# Tuning a minibinder against sigma-70

The target is RNA polymerase subunit sigma-70 from Pirellulaceae.

Target sequence: MISTPDPSATNQASFAEAYIANQERLKGYVYSLIFDWNDAEEVFQRTSLGLWKKWDQFDSEREFLPWAFGMARIEAKRFLAEKGKQESMLSDAAMEALDQAMVDRSDGWNERLAALEQCVKKLPSQQRSLLWASYKKANTVEQIGQIFGLSANAVYKRLRRIREQLHQCIDLRIAMRGDGN

Starting binder: MEIDFEELFKRASKGNSKAKKVLRRMYVLLFAAIILDDELDEKVMNELEEFYKKKFEQLKKELKQ

A model of the two together, with the target as the first chain:
Amino acid sequence: MISTPDPSATNQASFAEAYIANQERLKGYVYSLIFDWNDAEEVFQRTSLGLWKKWDQFDSEREFLPWAFGMARIEAKRFLAEKGKQESMLSDAAMEALDQAMVDRSDGWNERLAALEQCVKKLPSQQRSLLWASYKKANTVEQIGQIFGLSANAVYKRLRRIREQLHQCIDLRIAMRGDGN
Amino acid sequence: MEIDFEELFKRASKGNSKAKKVLRRMYVLLFAAIILDDELDEKVMNELEEFYKKKFEQLKKELKQ
């Protein structure tokens, strides 16, 4: 015979379990939306409180993380409007795409970011330089090509290959660390 | 003005806290680009790239202080 648990105590425990399991991913998401670290921490705290306050509205047949990301977007928009920074917010379509990518790949966010740091260090210096050149707003693909002696098409191909290598390197490092589950 | 990535890494390796924060934020931007690389709508990808490049320029201003 299996006794049913106290609904009130089970509901609070269910929130704690869901939140703790997901709080690193939620924090990573907020930090990807809000660039100022202090602002991001404030938004993360507001989001966490909002989730707790509205836990009774959460549909347990749905995934926690998409719901939490929705709350984060609401709190981020509110915060940025209070600070007069609303124009720095991504479009809804862009935020939704980021939501999905973060859900799919955000397990162990801090572990994955640490793996990326190590994987970048392992790149040959020429590849690392090309990668960082691509993130400078002032550089056109043509300018990058001139610096590295490459056509525009060759720049695109090499950057894609570098990103794929980094993605694979991250996955391998995470899989090796996760062997002892 | 261009960021000298080797200088940023060197300062962070020597324990400069501002350089560490900037470098960490650059890795967040890079990670976002890596996880968004597959099969997204080109318009969405361009918006995200421009957003993160703009934040990268803001980091340059923090480094000068």

Every structure and binding effect here comes from computational prediction rather than measurement.

## Round 1

Q: Does Ile3→Gln/Lys21→Trp make the modelled binder stickier?

A: No, about equally sticky, so the starting design remains the reference to beat. With or without the polar loop residue and the aromatic ring on helix 2, the binder cannot be placed reliably, leaving no contacts to interpret.

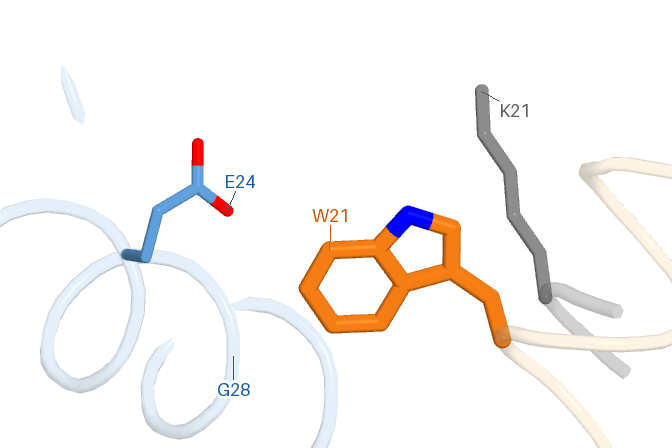
Lys21→Trp near target Glu24 and Gly28, with the old binder laid onto the new pose (old side chain gray, new orange, target blue). These views use one predicted model apiece and draw its polar contacts as dashes; a bond that most other predictions lack is treated as absent in the text.

## Round 2

Q: True or false: Glu6→Asp/Val28→Ile/Ala32→Ile/Ile34→Leu costs predicted binding.

A: False; it gains binding and becomes the reference. A credible pose emerges, with Asp6 on helix 1 forming a salt bridge to target Arg128. On helix 2, Ile28 meets target Tyr31, Ile32 meets target Gly28, Met102 and Trp109, and Leu34 nestles against target Arg163, Leu166 and His167. A better hydrophobic fit probably helps, though no single swap can claim the gain.

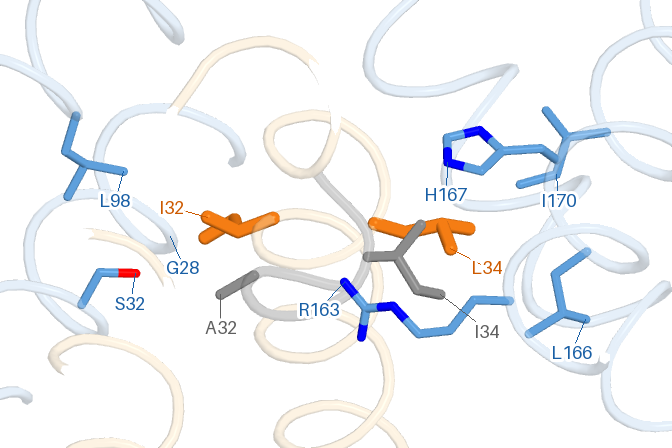
Ile34→Leu and Ala32→Ile, with target Gly28, Leu166 and His167.

## Round 3

Q: Compare Leu34→His with the reference: which is predicted to bind more tightly?

A: The reference, by far. Leu34 offers both packing and a backbone hydrogen bond to target His167, whereas the variant has no dependable pose. A polar ring likely suits the surface around target Leu166 poorly.

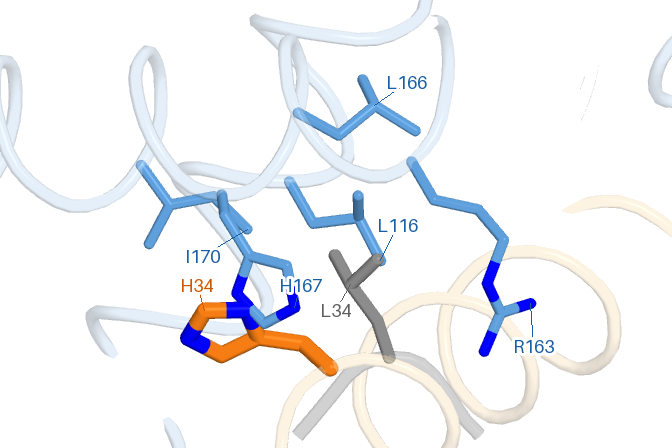
Leu34→His laid onto the earlier pose, beside target Arg163, Leu166 and His167.

## Round 4

Q: Is Met1→Phe/Asp6→Leu/Leu30→Met/Glu47→Arg expected to enhance or reduce affinity?

A: To reduce it sharply, leaving the placement uncertain. In the reference, Met1 has no steady partner, Leu30 touches target Leu116, Leu131 and Tyr135, and Glu47 on helix 3 hydrogen-bonds to target Ser91. Leucine cannot reproduce the salt bridge of the binder's Asp6, one of several possible causes.

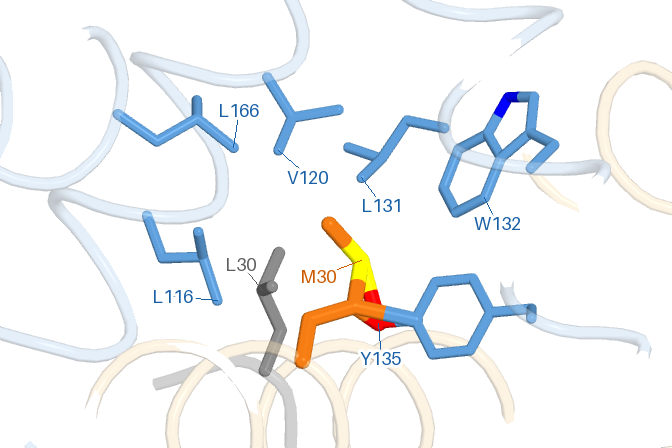
Leu30→Met among target Leu116, Leu131 and Tyr135.

## Round 5

Q: Is Ile28→Arg predicted to bind less or more avidly than the reference?

A: Less avidly. This helix 2 position leaves target Tyr31 for Leu113, while binder Arg24 loses its own contact with that leucine. A compact hydrophobic side chain seems to fit here better than a long, charged one.

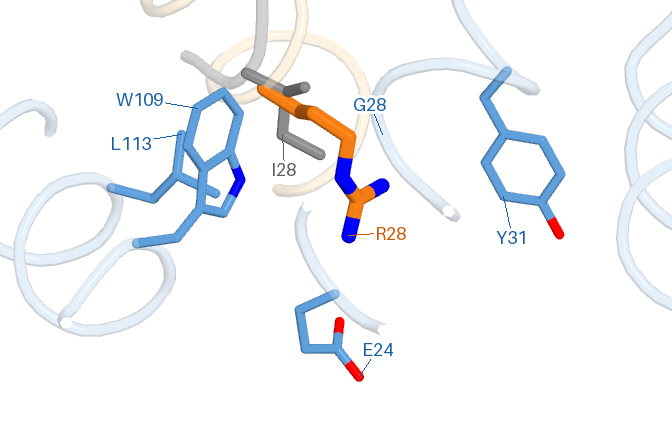
Ile28→Arg with target Tyr31 and Leu113.

## Round 6

Q: Does Leu29→Pro/Glu62→Ser make the binder stickier in the prediction?

A: No, far less sticky, with no trustworthy pose. Leu29 rests against target Tyr31 and Trp37, while Glu62 on helix 3 only grazes target Asn38. Proline plausibly disrupts helix 2, although its effect is not isolated.

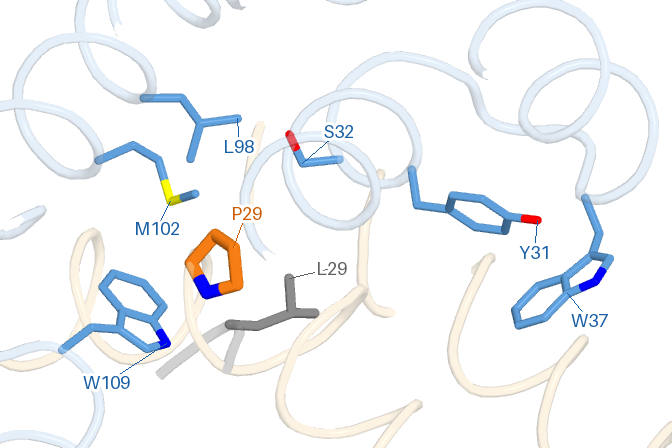
Leu29→Pro near target Tyr31 and Trp37.

## Round 7

Q: True or false: Arg24→Ile sacrifices some computed binding.

A: True, binding is lost. From helix 2, Arg24 forms salt bridges with target Glu24 and Glu117. Isoleucine finds no lasting partner and the binder shifts, suggesting that the positive charge helps hold it in register.

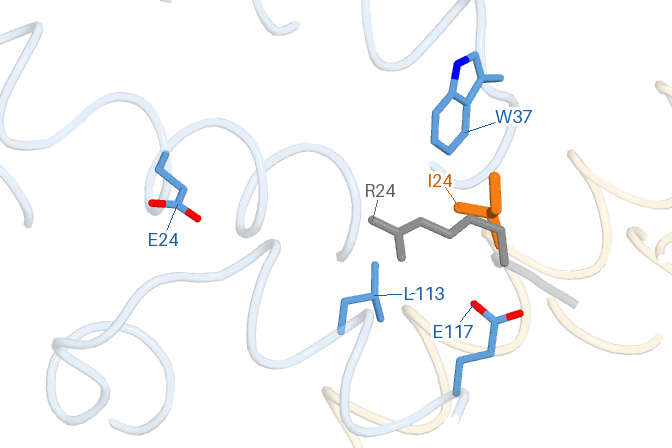
Arg24→Ile with target Glu24, Leu113 and Glu117.

## Round 8

Q: Which is modelled to bind more tightly, Asp6→Asn/Phe56→Tyr or the reference?

A: The reference, by a wide margin; the variant has no convincing placement. Asn6 removes the charge facing target Arg128, and Tyr56 adds a hydroxyl to a helix 3 ring that lies against target Trp132 and Tyr135. Either modest change could be responsible.

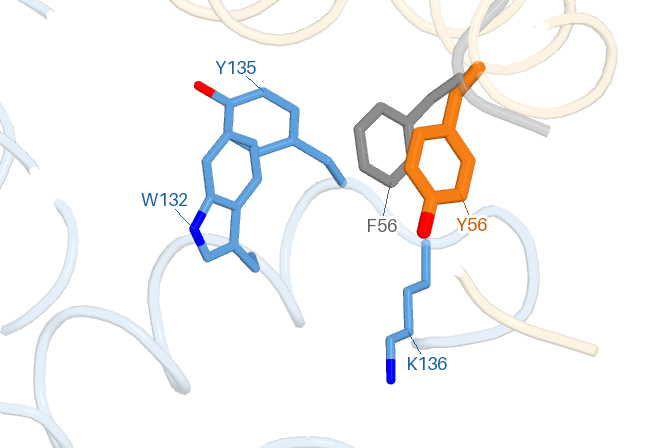
Phe56→Tyr beside target Trp132 and Tyr135.

## Round 9

Q: Should we expect Lys54→Asp/Lys55→His/Phe56→Leu/Gln58→Lys to raise or lower affinity?

A: To lower it. Along helix 3, Asp54 gains a salt bridge to target Lys137, but His55 lacks lysine's hydrogen bonds to the target backbone at Tyr31, Ile34 and Phe35. Leu56 loses target Trp132, Lys58 loses the hydrogen bond to target Asp36, and the pose moves. These losses apparently outweigh the new charge pair.

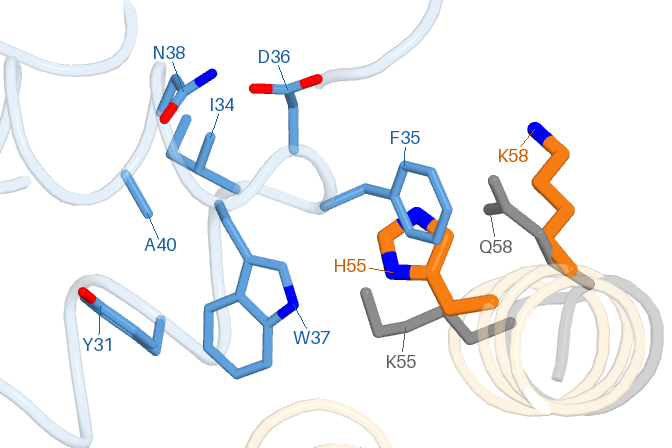
Lys55→His and Gln58→Lys near target Phe35, Asp36 and Trp37.

## Round 10

Q: Does the modelled Leu40→Phe variant bind less or more avidly?

A: About equally avidly, so the reference stays. This loop residue already touches target Ala97, and the larger ring also reaches target Ala101. Extra contact need not improve predicted binding.

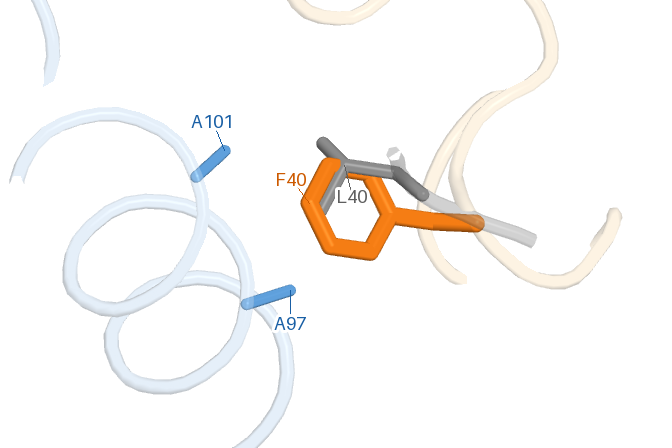
Leu40→Phe with target Ala97 and Ala101.

## Round 11

Q: Is Arg24→Tyr/Leu48→Pro/Lys53→Gln/Leu59→Phe predicted to make the binder stickier?

A: No, much less sticky, and its position becomes unclear. Tyr24 cannot keep arginine's salt bridges, and proline may distort helix 3 where Leu48 meets target Leu90. Replacing Lys53, beside target Tyr135 through Lys137, and Leu59, against target Trp37, could also contribute.

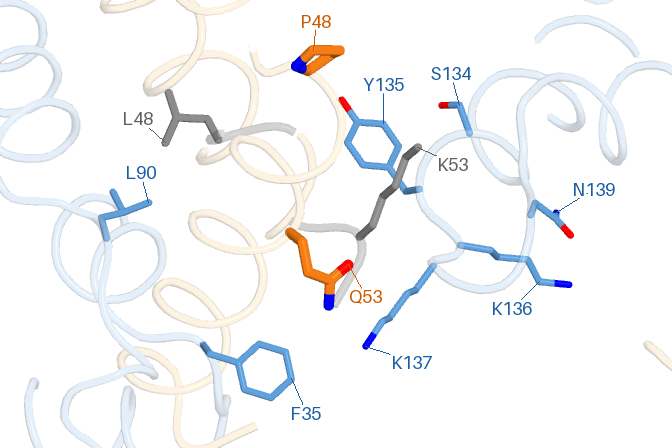
Lys53→Gln and Leu48→Pro laid onto the earlier pose, near target Leu90, Tyr135 and Lys137.

## Round 12

Q: True or false: Tyr27→Met weakens predicted binding.

A: False; it gains a great deal and becomes the reference. Methionine keeps this helix 2 position's contacts with target Glu117 and Val120 and adds Leu116. Its flexible chain probably fits where the rigid ring cannot. Other contacts adjust too: binder Phe5 gains target Leu131, while binder Ile32 loses target Gly28 and Trp109.

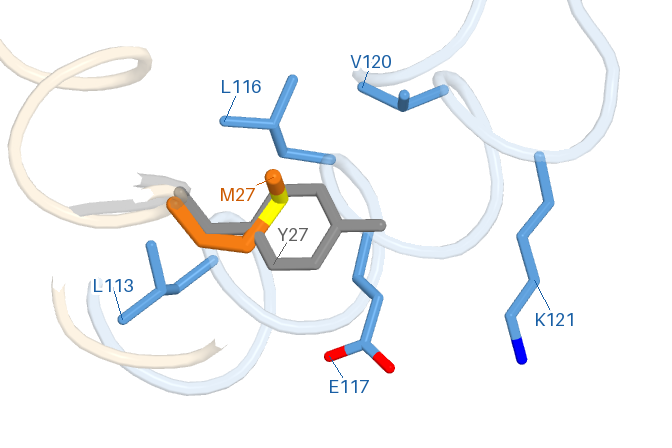
Tyr27→Met with target Leu116, Glu117 and Val120.

## Round 13

Q: Compare Arg25→Tyr/Ile35→Leu/Phe51→Leu/Gln58→Arg with the reference: which has tighter computed binding?

A: The reference, by a long way. Tyr25 trades a salt bridge with target Glu41 for hydrogen bonds to the target backbone, and Leu35 exchanges target Met102 for Trp109. Leu51 loses target Leu33 and Ile34, while Arg58 merely brushes target Asp36, glutamine's hydrogen-bond partner. The damage may be shared.

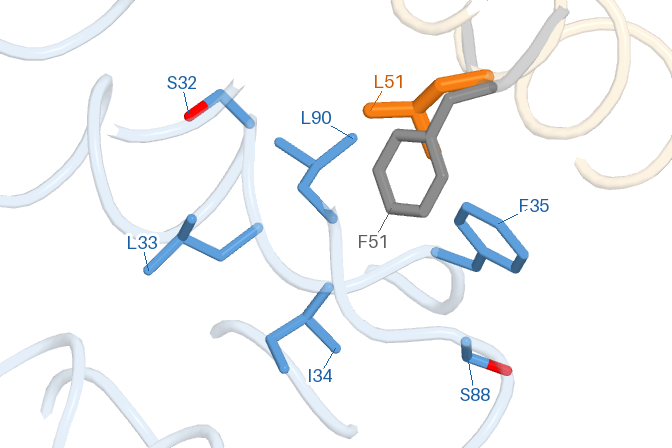
Phe51→Leu near target Leu33, Ile34, Phe35 and Leu90.

## Round 14

Q: Is Leu30→Ile/Tyr52→Leu expected to be affinity-enhancing or affinity-reducing?

A: Enhancing, and both swaps enter the reference. Local contacts do not explain it: Ile30 keeps target Leu116 and Tyr135 but loses Leu131, and Leu52 gives up target Ser32. The benefit may be indirect, as binder Phe51 picks up that serine and binder Lys60 hydrogen-bonds to the backbone of target Tyr135.

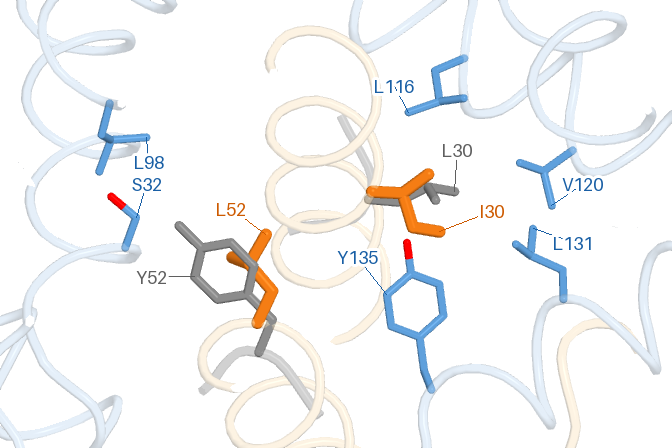
Leu30→Ile and Tyr52→Leu with target Ser32, Leu116 and Tyr135.

## Round 15

Q: Would Phe31→Ser bind less or more avidly, according to the prediction?

A: Less avidly. From helix 2, Phe31 sits among target Trp109, Arg112, Leu113, Leu116 and Ile170. Small, polar serine only skims this largely hydrophobic patch, presumably leaving it underfilled.

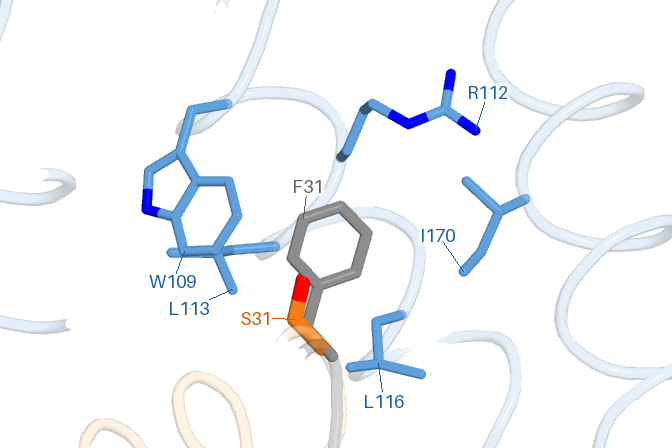
Phe31→Ser among target Trp109, Leu113, Leu116 and Ile170.

## Round 16

Q: Does Met27→Ser/Phe31→Leu give a stickier modelled binder?

A: No, a far less sticky one. Ser27 hydrogen-bonds to target Glu117 but loses Leu116 and Val120, while Leu31 falls short of target Leu116 and Ile170. The new bond seems poor compensation for so much hydrophobic packing.

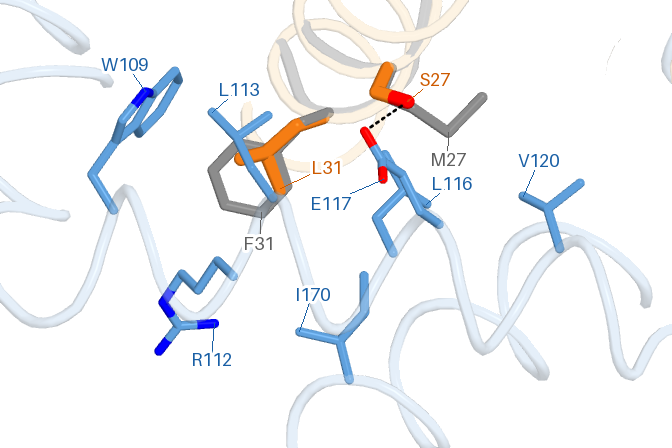
Phe31→Leu and Met27→Ser near target Leu116, Glu117 and Val120.

## Round 17

Q: True or false: Phe5→Asn/Leu23→Ser is expected to cost binding.

A: True, and heavily. Phe5 on helix 1 spans target Val120, Arg128, Leu131 and Trp132; asparagine retains only the tryptophan. On helix 2, Ser23 hardly reaches target Glu117, where leucine rests. Both swaps remove nonpolar bulk, a likely reason for the drop.

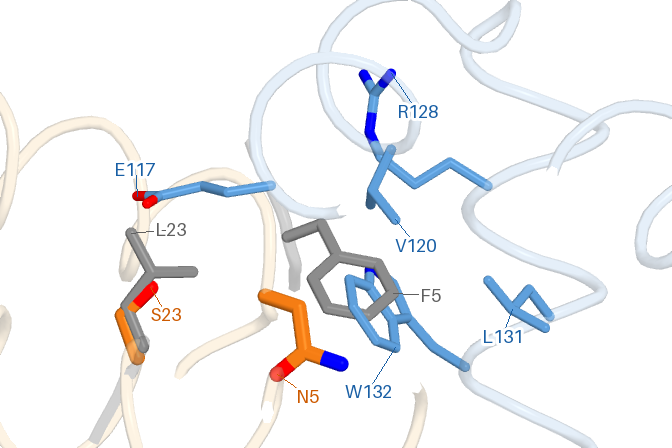
Phe5→Asn and Leu23→Ser with target Glu117, Leu131 and Trp132.

## Round 18

Q: Between Phe51→Ala/Phe56→Met and the reference, which is predicted to hold more tightly?

A: The reference. Phe51 covers target Ser32 through Phe35 plus Leu90, whereas alanine reaches only Phe35. Met56 keeps target Tyr135 but loses Trp132. Helix 3 appears to benefit from a broad ring at one or both positions.

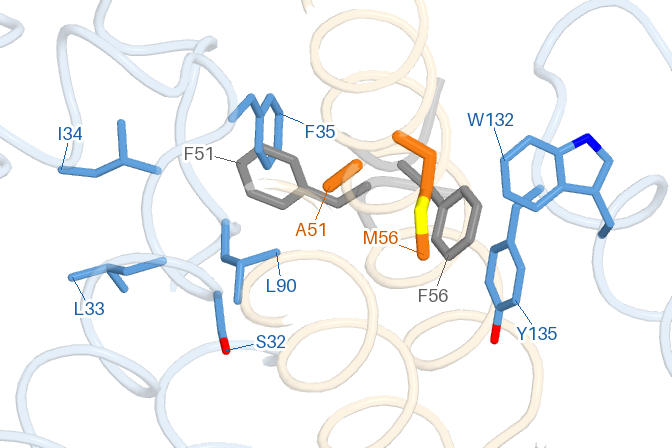
Phe51→Ala and Phe56→Met near target Phe35, Leu90, Trp132 and Tyr135.

## What this target wants

The best design comes from round 14 and is predicted to bind far better than the start. It carries Glu6→Asp/Tyr27→Met/Val28→Ile/Leu30→Ile/Ala32→Ile/Ile34→Leu/Tyr52→Leu.

Final binder: MEIDFDELFKRASKGNSKAKKVLRRMMILIFIALILDDELDEKVMNELEEFLKKKFEQLKKELKQ

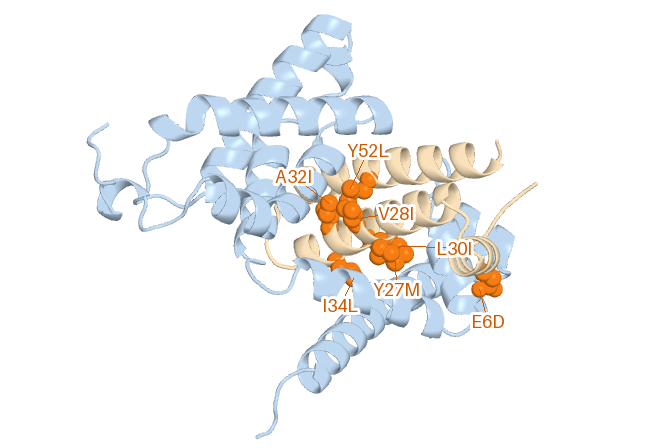
The final complex, with the target pale blue, the binder pale orange and side chains that differ from the start as orange spheres.

The predictions favor a hydrophobic face on binder helix 2: flexible Met27 against target Leu116 and Val120, compact Ile28 against target Tyr31, bulky Phe31 between target Trp109 and Ile170, and Leu34 beside target Leu166. They also favor positively charged Arg24 facing target Glu24. Single swaps support each of these choices.

Combined swaps point more tentatively to binder Phe5, Phe51 and Phe56 for broad packing, acidic Asp6 opposite target Arg128, and binder Lys55 and Gln58 for hydrogen bonds around the target's Ile34 to Asp36 loop. The binder's Ile30 and Leu52 are favored as a pair.

The changes to avoid, on these predictions, are small or polar residues on the hydrophobic face, loss of the salt-bridging charges and, probably, proline within the helices.